The target is an antibiotic biosynthesis monooxygenase from Rhizorhabdus, or possibly one domain of it: MVYVVAELSVRPGTEAEFEAVAAELMQEVRAREPEVQLYQFTKIRGRDGVYRVIERYASEAALEKHMAEPHLRAAMEKMGPLLAARPQLEKCDPVGVA

The starting binder is a nanobody: EVQLVESGGGLVQAGGSLRLFCAASGFDVDGWFMAWLRQAPGKRREWVALIDDDGDAYYADSVKDRFTISRDNAKNTVSLQMNSLKPEDTAIYFCARWGDTGRLLWGQGTQVTVSS

The site on the target spans helical residues between Leu63 and Pro81, a loop from Leu83 to Pro87 with Arg11 nearby, and a strand carrying Gln88, Leu89 and Lys91. Numbering is sequential along each chain and follows no antibody scheme.

Every structure here is a computed model, and every effect on binding is predicted from such models, not measured. Each variant changes the running best, which at first is the starting nanobody.

## Asp53 to Glu

Would changing Asp53 to Glu in CDR2 loosen the binder's hold? Yes, the predicted hold weakens. Asp53 hydrogen bonds to the backbone of target Leu89, while the variant has no reliable docked position. Glutamate keeps the charge but adds a carbon, which may overshoot that bond.

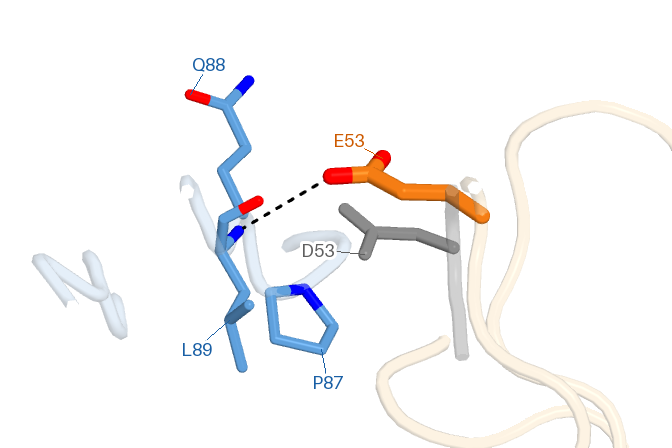
Asp53 to Glu near target Pro87, Gln88 and Leu89, with the old side chain gray, the new one orange and target residues blue. In every panel, a dashed line is a polar contact in that particular model; the text goes by what most predictions agree on, which may be fewer bonds.

## Leu50 to Ile

What should we expect from Leu50 to Ile in CDR2? The prediction is weaker binding. Leucine grazes target Met67 and Met76, and isoleucine grazes both plus Arg73. These faint contacts don't explain the drop.

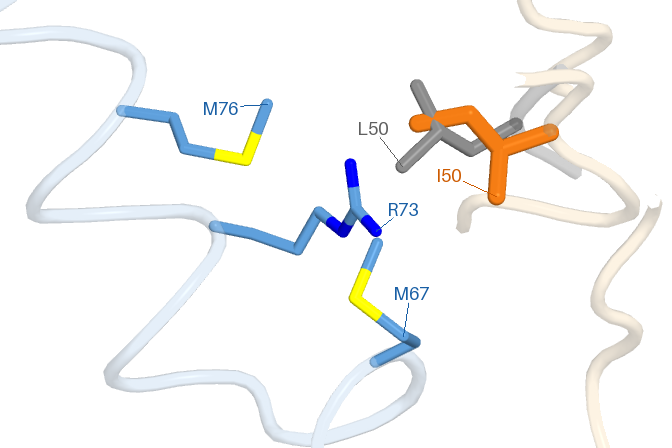
Leu50 to Ile beside target Met67, Arg73 and Met76.

## Tyr58 to Asp

Would Tyr58 to Asp in CDR2 be expected to raise or lower binding? It is predicted to lower it sharply. The tyrosine rests against target Glu64 and Met67, and without it the model finds no convincing pose. Aspartate gives up the broad ring and may bring a repelling charge toward that glutamate.

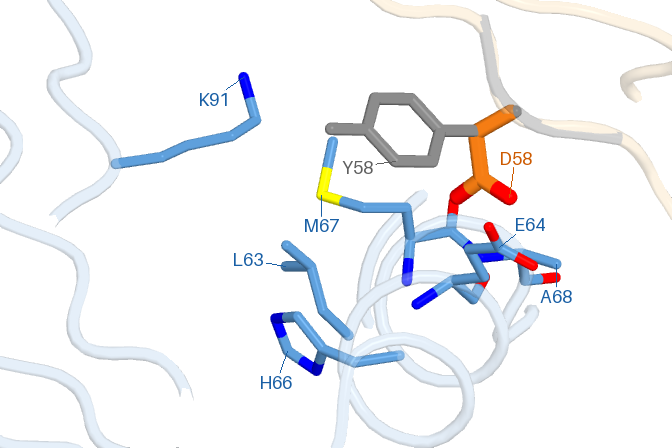
Tyr58 to Asp, overlaid on the earlier pose, near target Glu64, Met67 and Ala68.

## Phe33 to Lys

Would a variant with Phe33 to Lys in CDR1 beat the running best? Probably not; it is predicted to fall far short. Phe33 lies against target Leu89, whereas the lysine variant cannot be placed with confidence. A charged group is presumably a poor partner for that greasy side chain.

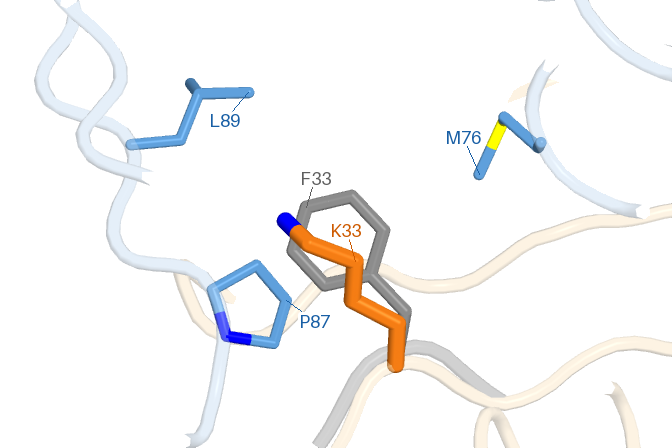
Phe33 to Lys, overlaid on the earlier pose, near target Met76, Pro87 and Leu89.

## Phe33 to Gln and Gly99 to Ala

Would Phe33 to Gln, together with Gly99 to Ala in CDR3, compromise the hold? Yes, severely, the model predicts. Before, Phe33 meets target Leu89 and Gly99 skims target Gly80 and Pro81; afterward the pose is uncertain. Losing the ring or crowding the loop could be responsible, and the pair cannot tell us which.

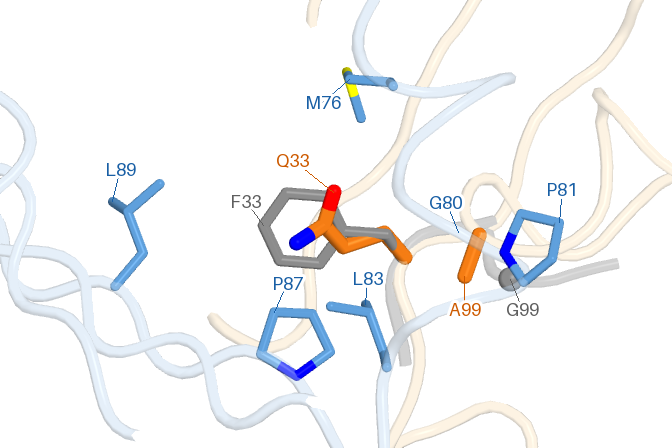
Phe33 to Gln and Gly99 to Ala, overlaid on the earlier pose, near target Gly80, Pro81 and Leu89.

## Leu50 to Tyr

What would Leu50 to Tyr do to predicted binding strength? Very little. Where leucine only brushes the target, tyrosine presses against target Met67 and hydrogen bonds to its backbone. The extra contacts bring no clear predicted gain, so Leu50 stays.

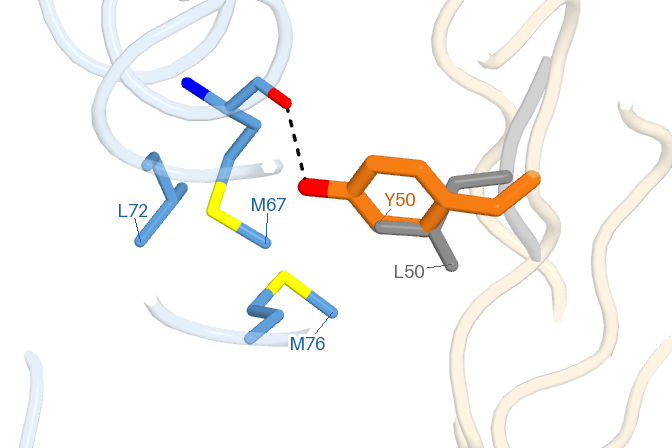
Leu50 to Tyr beside target Met67, Leu72 and Met76.

## Trp98 to Met

Should Trp98 to Met in CDR3 move predicted binding up or down? Far down. Tryptophan nestles among target Leu8, Met76, Gly80, Leu83 and Pro87 and hydrogen bonds to the Met76 backbone. The variant has no trustworthy pose. Methionine is also hydrophobic, but probably cannot replace the wide ring or its NH donor.

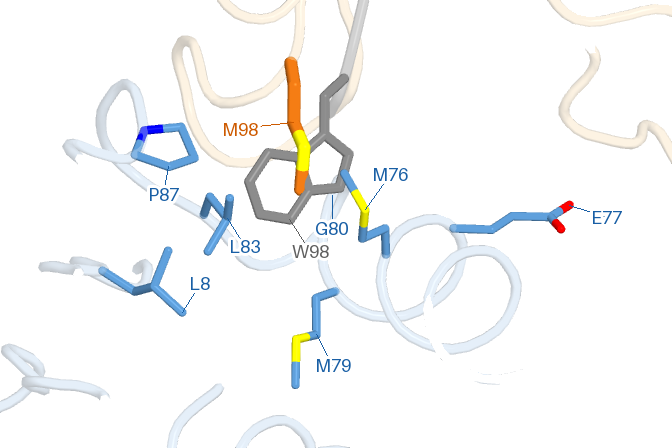
Trp98 to Met among target Leu8, Met76, Gly80, Leu83 and Pro87.

## Asp52 to Glu

If built, would Asp52 to Glu in CDR2 outdo the running best? No, it is expected to fall short. Both acids form a salt bridge with target Lys91, so the contacts offer no explanation. Perhaps the longer, more flexible chain makes that bridge at greater cost.

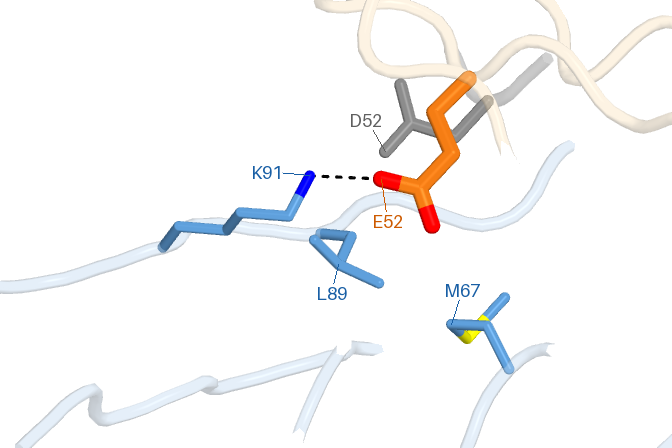
Asp52 to Glu near target Met67, Leu89 and Lys91.

## Asp100 to Gly

Is Asp100 to Gly in CDR3 likely to weaken the hold? No, the predicted hold tightens, and this becomes the running best. The aspartate has no lasting target contact. Glycine lightly touches target Gly80, Leu83, Ala84 and Ala85, and binder Trp32 gains packing against target Pro87. Shedding an unpaired charge may let the loop settle against this nonpolar stretch.

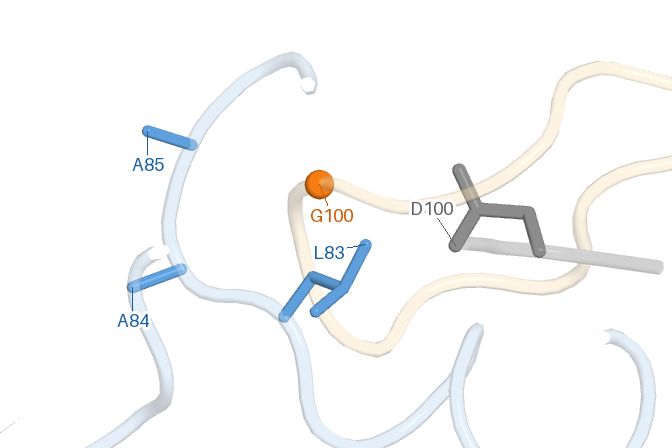
Asp100 to Gly near target Leu83, Ala84 and Ala85, with the old binder overlaid on the new pose.

## Leu104 to Ile

What effect should Leu104 to Ile in CDR3 have? Next to none is predicted, so it is not kept. Leucine makes no consistent contact, while isoleucine sits against target Gly80 and Pro81. Binder Gly102 gains a backbone bond with target Leu83, but binder Trp32 loses target Pro87, and the effects may cancel.

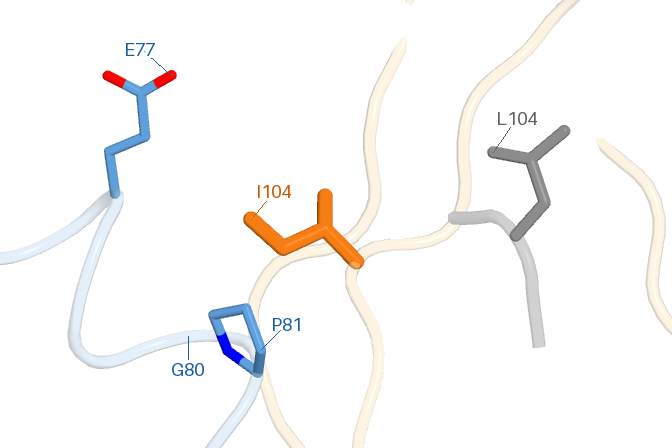
Leu104 to Ile near target Glu77, Gly80 and Pro81, with the old binder overlaid on the new pose.

## Asp54 to Gly

Is Asp54 to Gly in CDR2 predicted to raise or lower binding? The model expects a rise, and the change joins Gly100 in the running best. Aspartate just grazes target Leu89, and glycine makes no regular contact, so no new interaction explains the gain. Glycine might ease the turn or relieve crowding among the binder's acids.

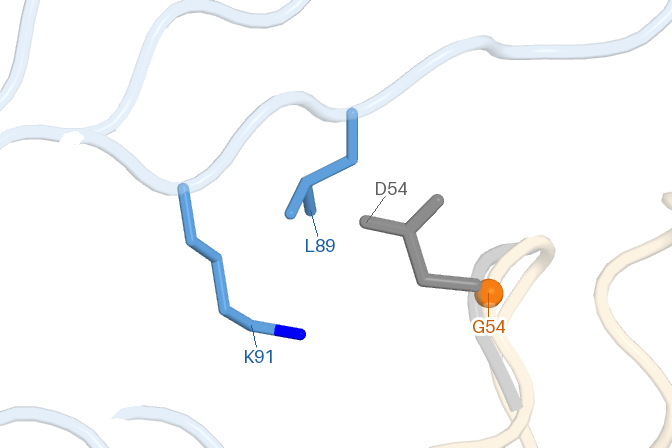
Asp54 to Gly near target Leu89 and Lys91.

## Trp98 to Asp

Could Trp98 to Asp beat the running best? Probably not; it is predicted to trail by a wide margin. The ring's packing around target Met76, Leu83 and Pro87 and its hydrogen bond give way to an unreliable pose. Like methionine, aspartate seems unable to fill the space, and it adds charge in a hydrophobic patch.

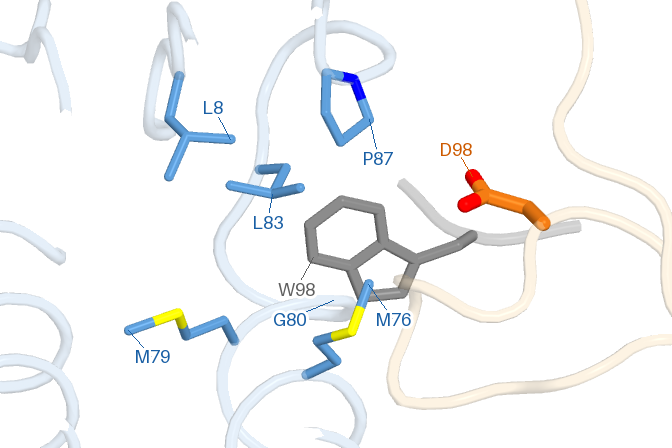
Trp98 to Asp among target Leu8, Met76, Gly80, Leu83 and Pro87.

## Thr101 to Gly and Leu104 to Ile

Would Thr101 to Gly with Leu104 to Ile, both in CDR3, compromise the hold? Unlikely; it is predicted to tighten, and both changes enter the running best. Thr101 brushes target Arg11, Leu83 and Ala84, whereas Gly101 bonds backbone to backbone with Ala84. Position 104 goes from grazing target Pro81 to packing against it and Gly80. Meanwhile, binder Trp32 and Trp98 lose contact with target Pro87 and Leu8, respectively.

Glycine's flexibility plausibly permits the new bond. Ile104 alone was neutral on an earlier design, but Gly101 is never tested alone, so the credit belongs to the pair.

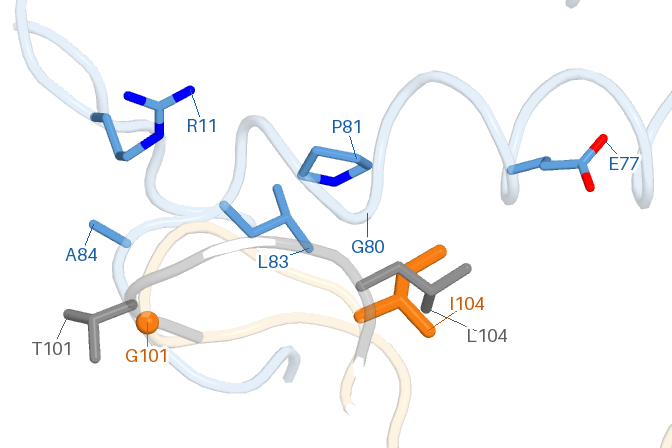
Thr101 to Gly and Leu104 to Ile near target Gly80, Pro81, Leu83 and Ala84.

## Gly31 to Pro and Gly100 to Phe

What would Gly31 to Pro in CDR1, plus Gly100 to Phe, be expected to do to binding? Probably weaken it greatly. Position 31 trades a backbone hydrogen bond to target Arg86 for packing, and Phe100 presses on target Leu83 through Arg86, which glycine only skimmed. Binder Gly101 and Gly102 lose their backbone bonds with target Ala84 and Leu83, and binder Ile104 leaves target Gly80. The ring may prop CDR3 away, though the proline could also be responsible.

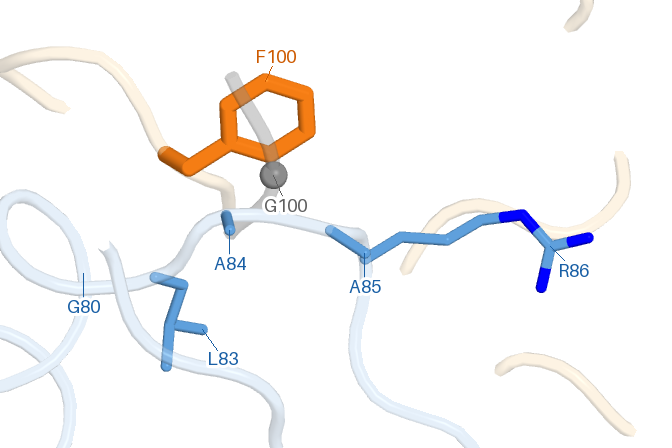
Gly100 to Phe beside target Leu83, Ala84, Ala85 and Arg86.

## Gly99 to Lys

Is Gly99 to Lys expected to raise or lower binding? The prediction is a large drop. Gly99 lies lightly against target Gly80, Leu83 and Pro87, and with lysine no dependable pose emerges. There is probably little room for a long, charged side chain.

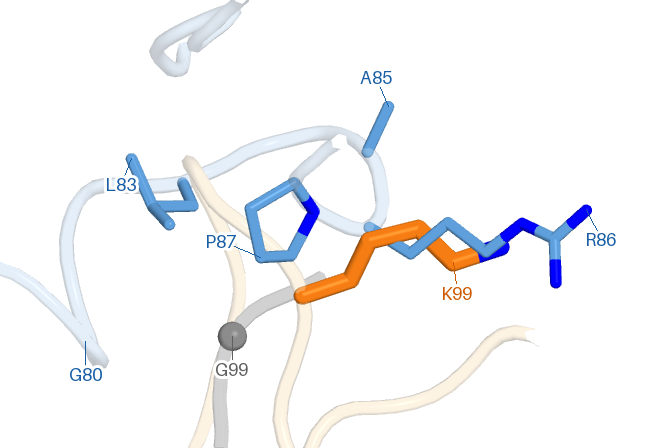
Gly99 to Lys, overlaid on the earlier pose, near target Gly80, Leu83 and Pro87.

## Asp30 to Glu

Would a variant with Asp30 to Glu in CDR1 come out ahead? Probably not; the two look even in the model, and Asp30 stays. Either acid only just reaches target Arg86, so length seems to matter little at this edge.

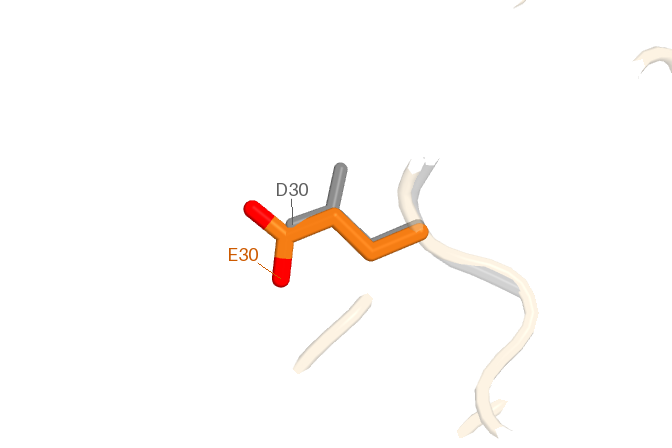
Asp30 to Glu, with no target residue close enough to draw.

## Gly99 to Tyr

Would Gly99 to Tyr loosen the hold? Yes, greatly, according to the prediction. Tyrosine packs against target Leu83 and Pro87, which glycine merely brushed. However, the backbone bonds from binder Gly101 and Gly102 vanish, as does binder Asp53's packing against target Gln88. Taken with lysine, this suggests that bulk here pushes the loop out of place.

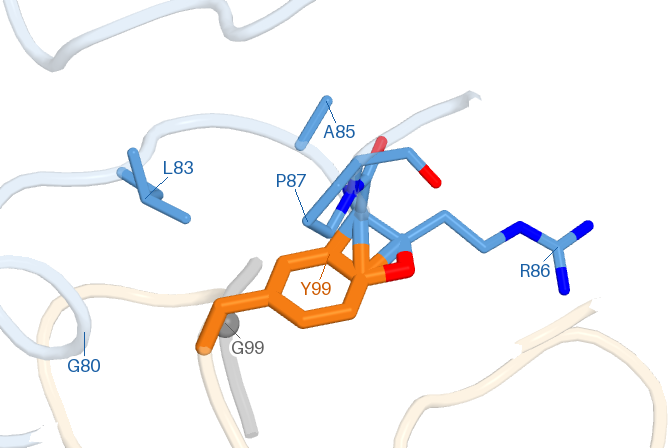
Gly99 to Tyr beside target Gly80, Leu83 and Pro87.

## Phe33 to His

What should Phe33 to His do to computed binding strength? Reduce it steeply. Both rings lie against target Pro87 and Leu89, but binder Gly31 loses its bond to target Arg86, and binder Asp53 its packing against target Gln88. Every replacement tried here is more polar than phenylalanine, suggesting that this spot favors a nonpolar ring.

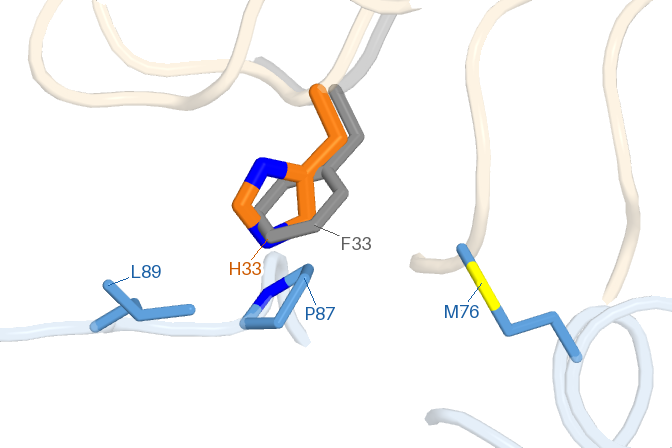
Phe33 to His near target Met76, Pro87 and Leu89.

## Arg103 to Gln

Would Arg103 to Gln in CDR3 be expected to raise or lower binding? Neither, the model predicts, so Arg103 remains. Both residues make only glancing contact with target Gly80 and Pro81, and the charge appears to contribute little.

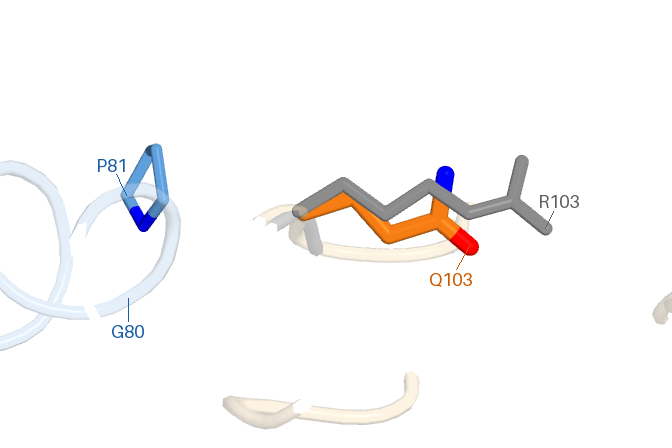
Arg103 to Gln near target Gly80 and Pro81.

## What this target wants

The best design carries Asp54 to Gly, Asp100 to Gly, Thr101 to Gly and Leu104 to Ile: EVQLVESGGGLVQAGGSLRLFCAASGFDVDGWFMAWLRQAPGKRREWVALIDDGGDAYYADSVKDRFTISRDNAKNTVSLQMNSLKPEDTAIYFCARWGGGGRILWGQGTQVTVSS

Its interface is modelled with confidence, and it is predicted to bind far better than the starting nanobody.

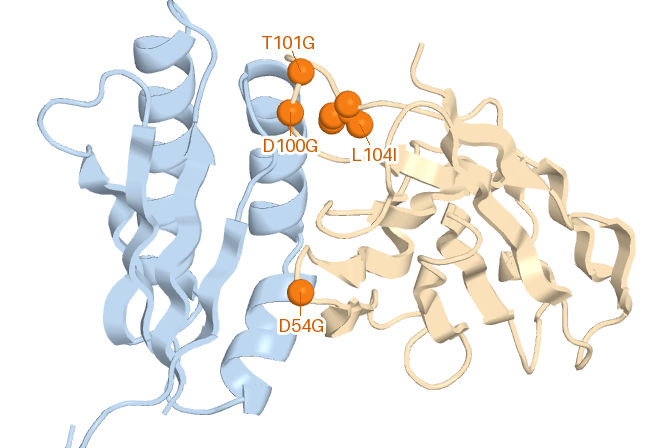
The final complex, with the target pale blue, the binder pale orange and side chains that differ from the start as orange spheres.

The predictions favor three aromatic anchors on the binder: Trp98 in the hydrophobic patch around target Met76 and Leu83, Phe33 against target Pro87 and Leu89, and Tyr58 against target Glu64 and Met67. They also favor short acids in CDR2, with Asp52 bridging to target Lys91 and Asp53 bonding to the target's Leu89 backbone, followed by glycine at 54.

Other contacts appear in the model but go untested. Binder Trp32 and Trp47 rest against target Arg86 and Arg73, while binder Asp56 and Lys64 form salt bridges with target Lys91 and Glu64, respectively.

In CDR3, the predictions favor glycines from 99 through 102, which seem to let the binder's backbone pair with target Leu83 and Ala84, with Ile104 lying against target Gly80 and Pro81. Binder positions 30 and 103 tolerate the mild swaps tried. The predictions argue against shrinking the aromatic anchors or making them more polar, lengthening Asp52 or Asp53, and adding bulk where CDR3 runs closest to the target.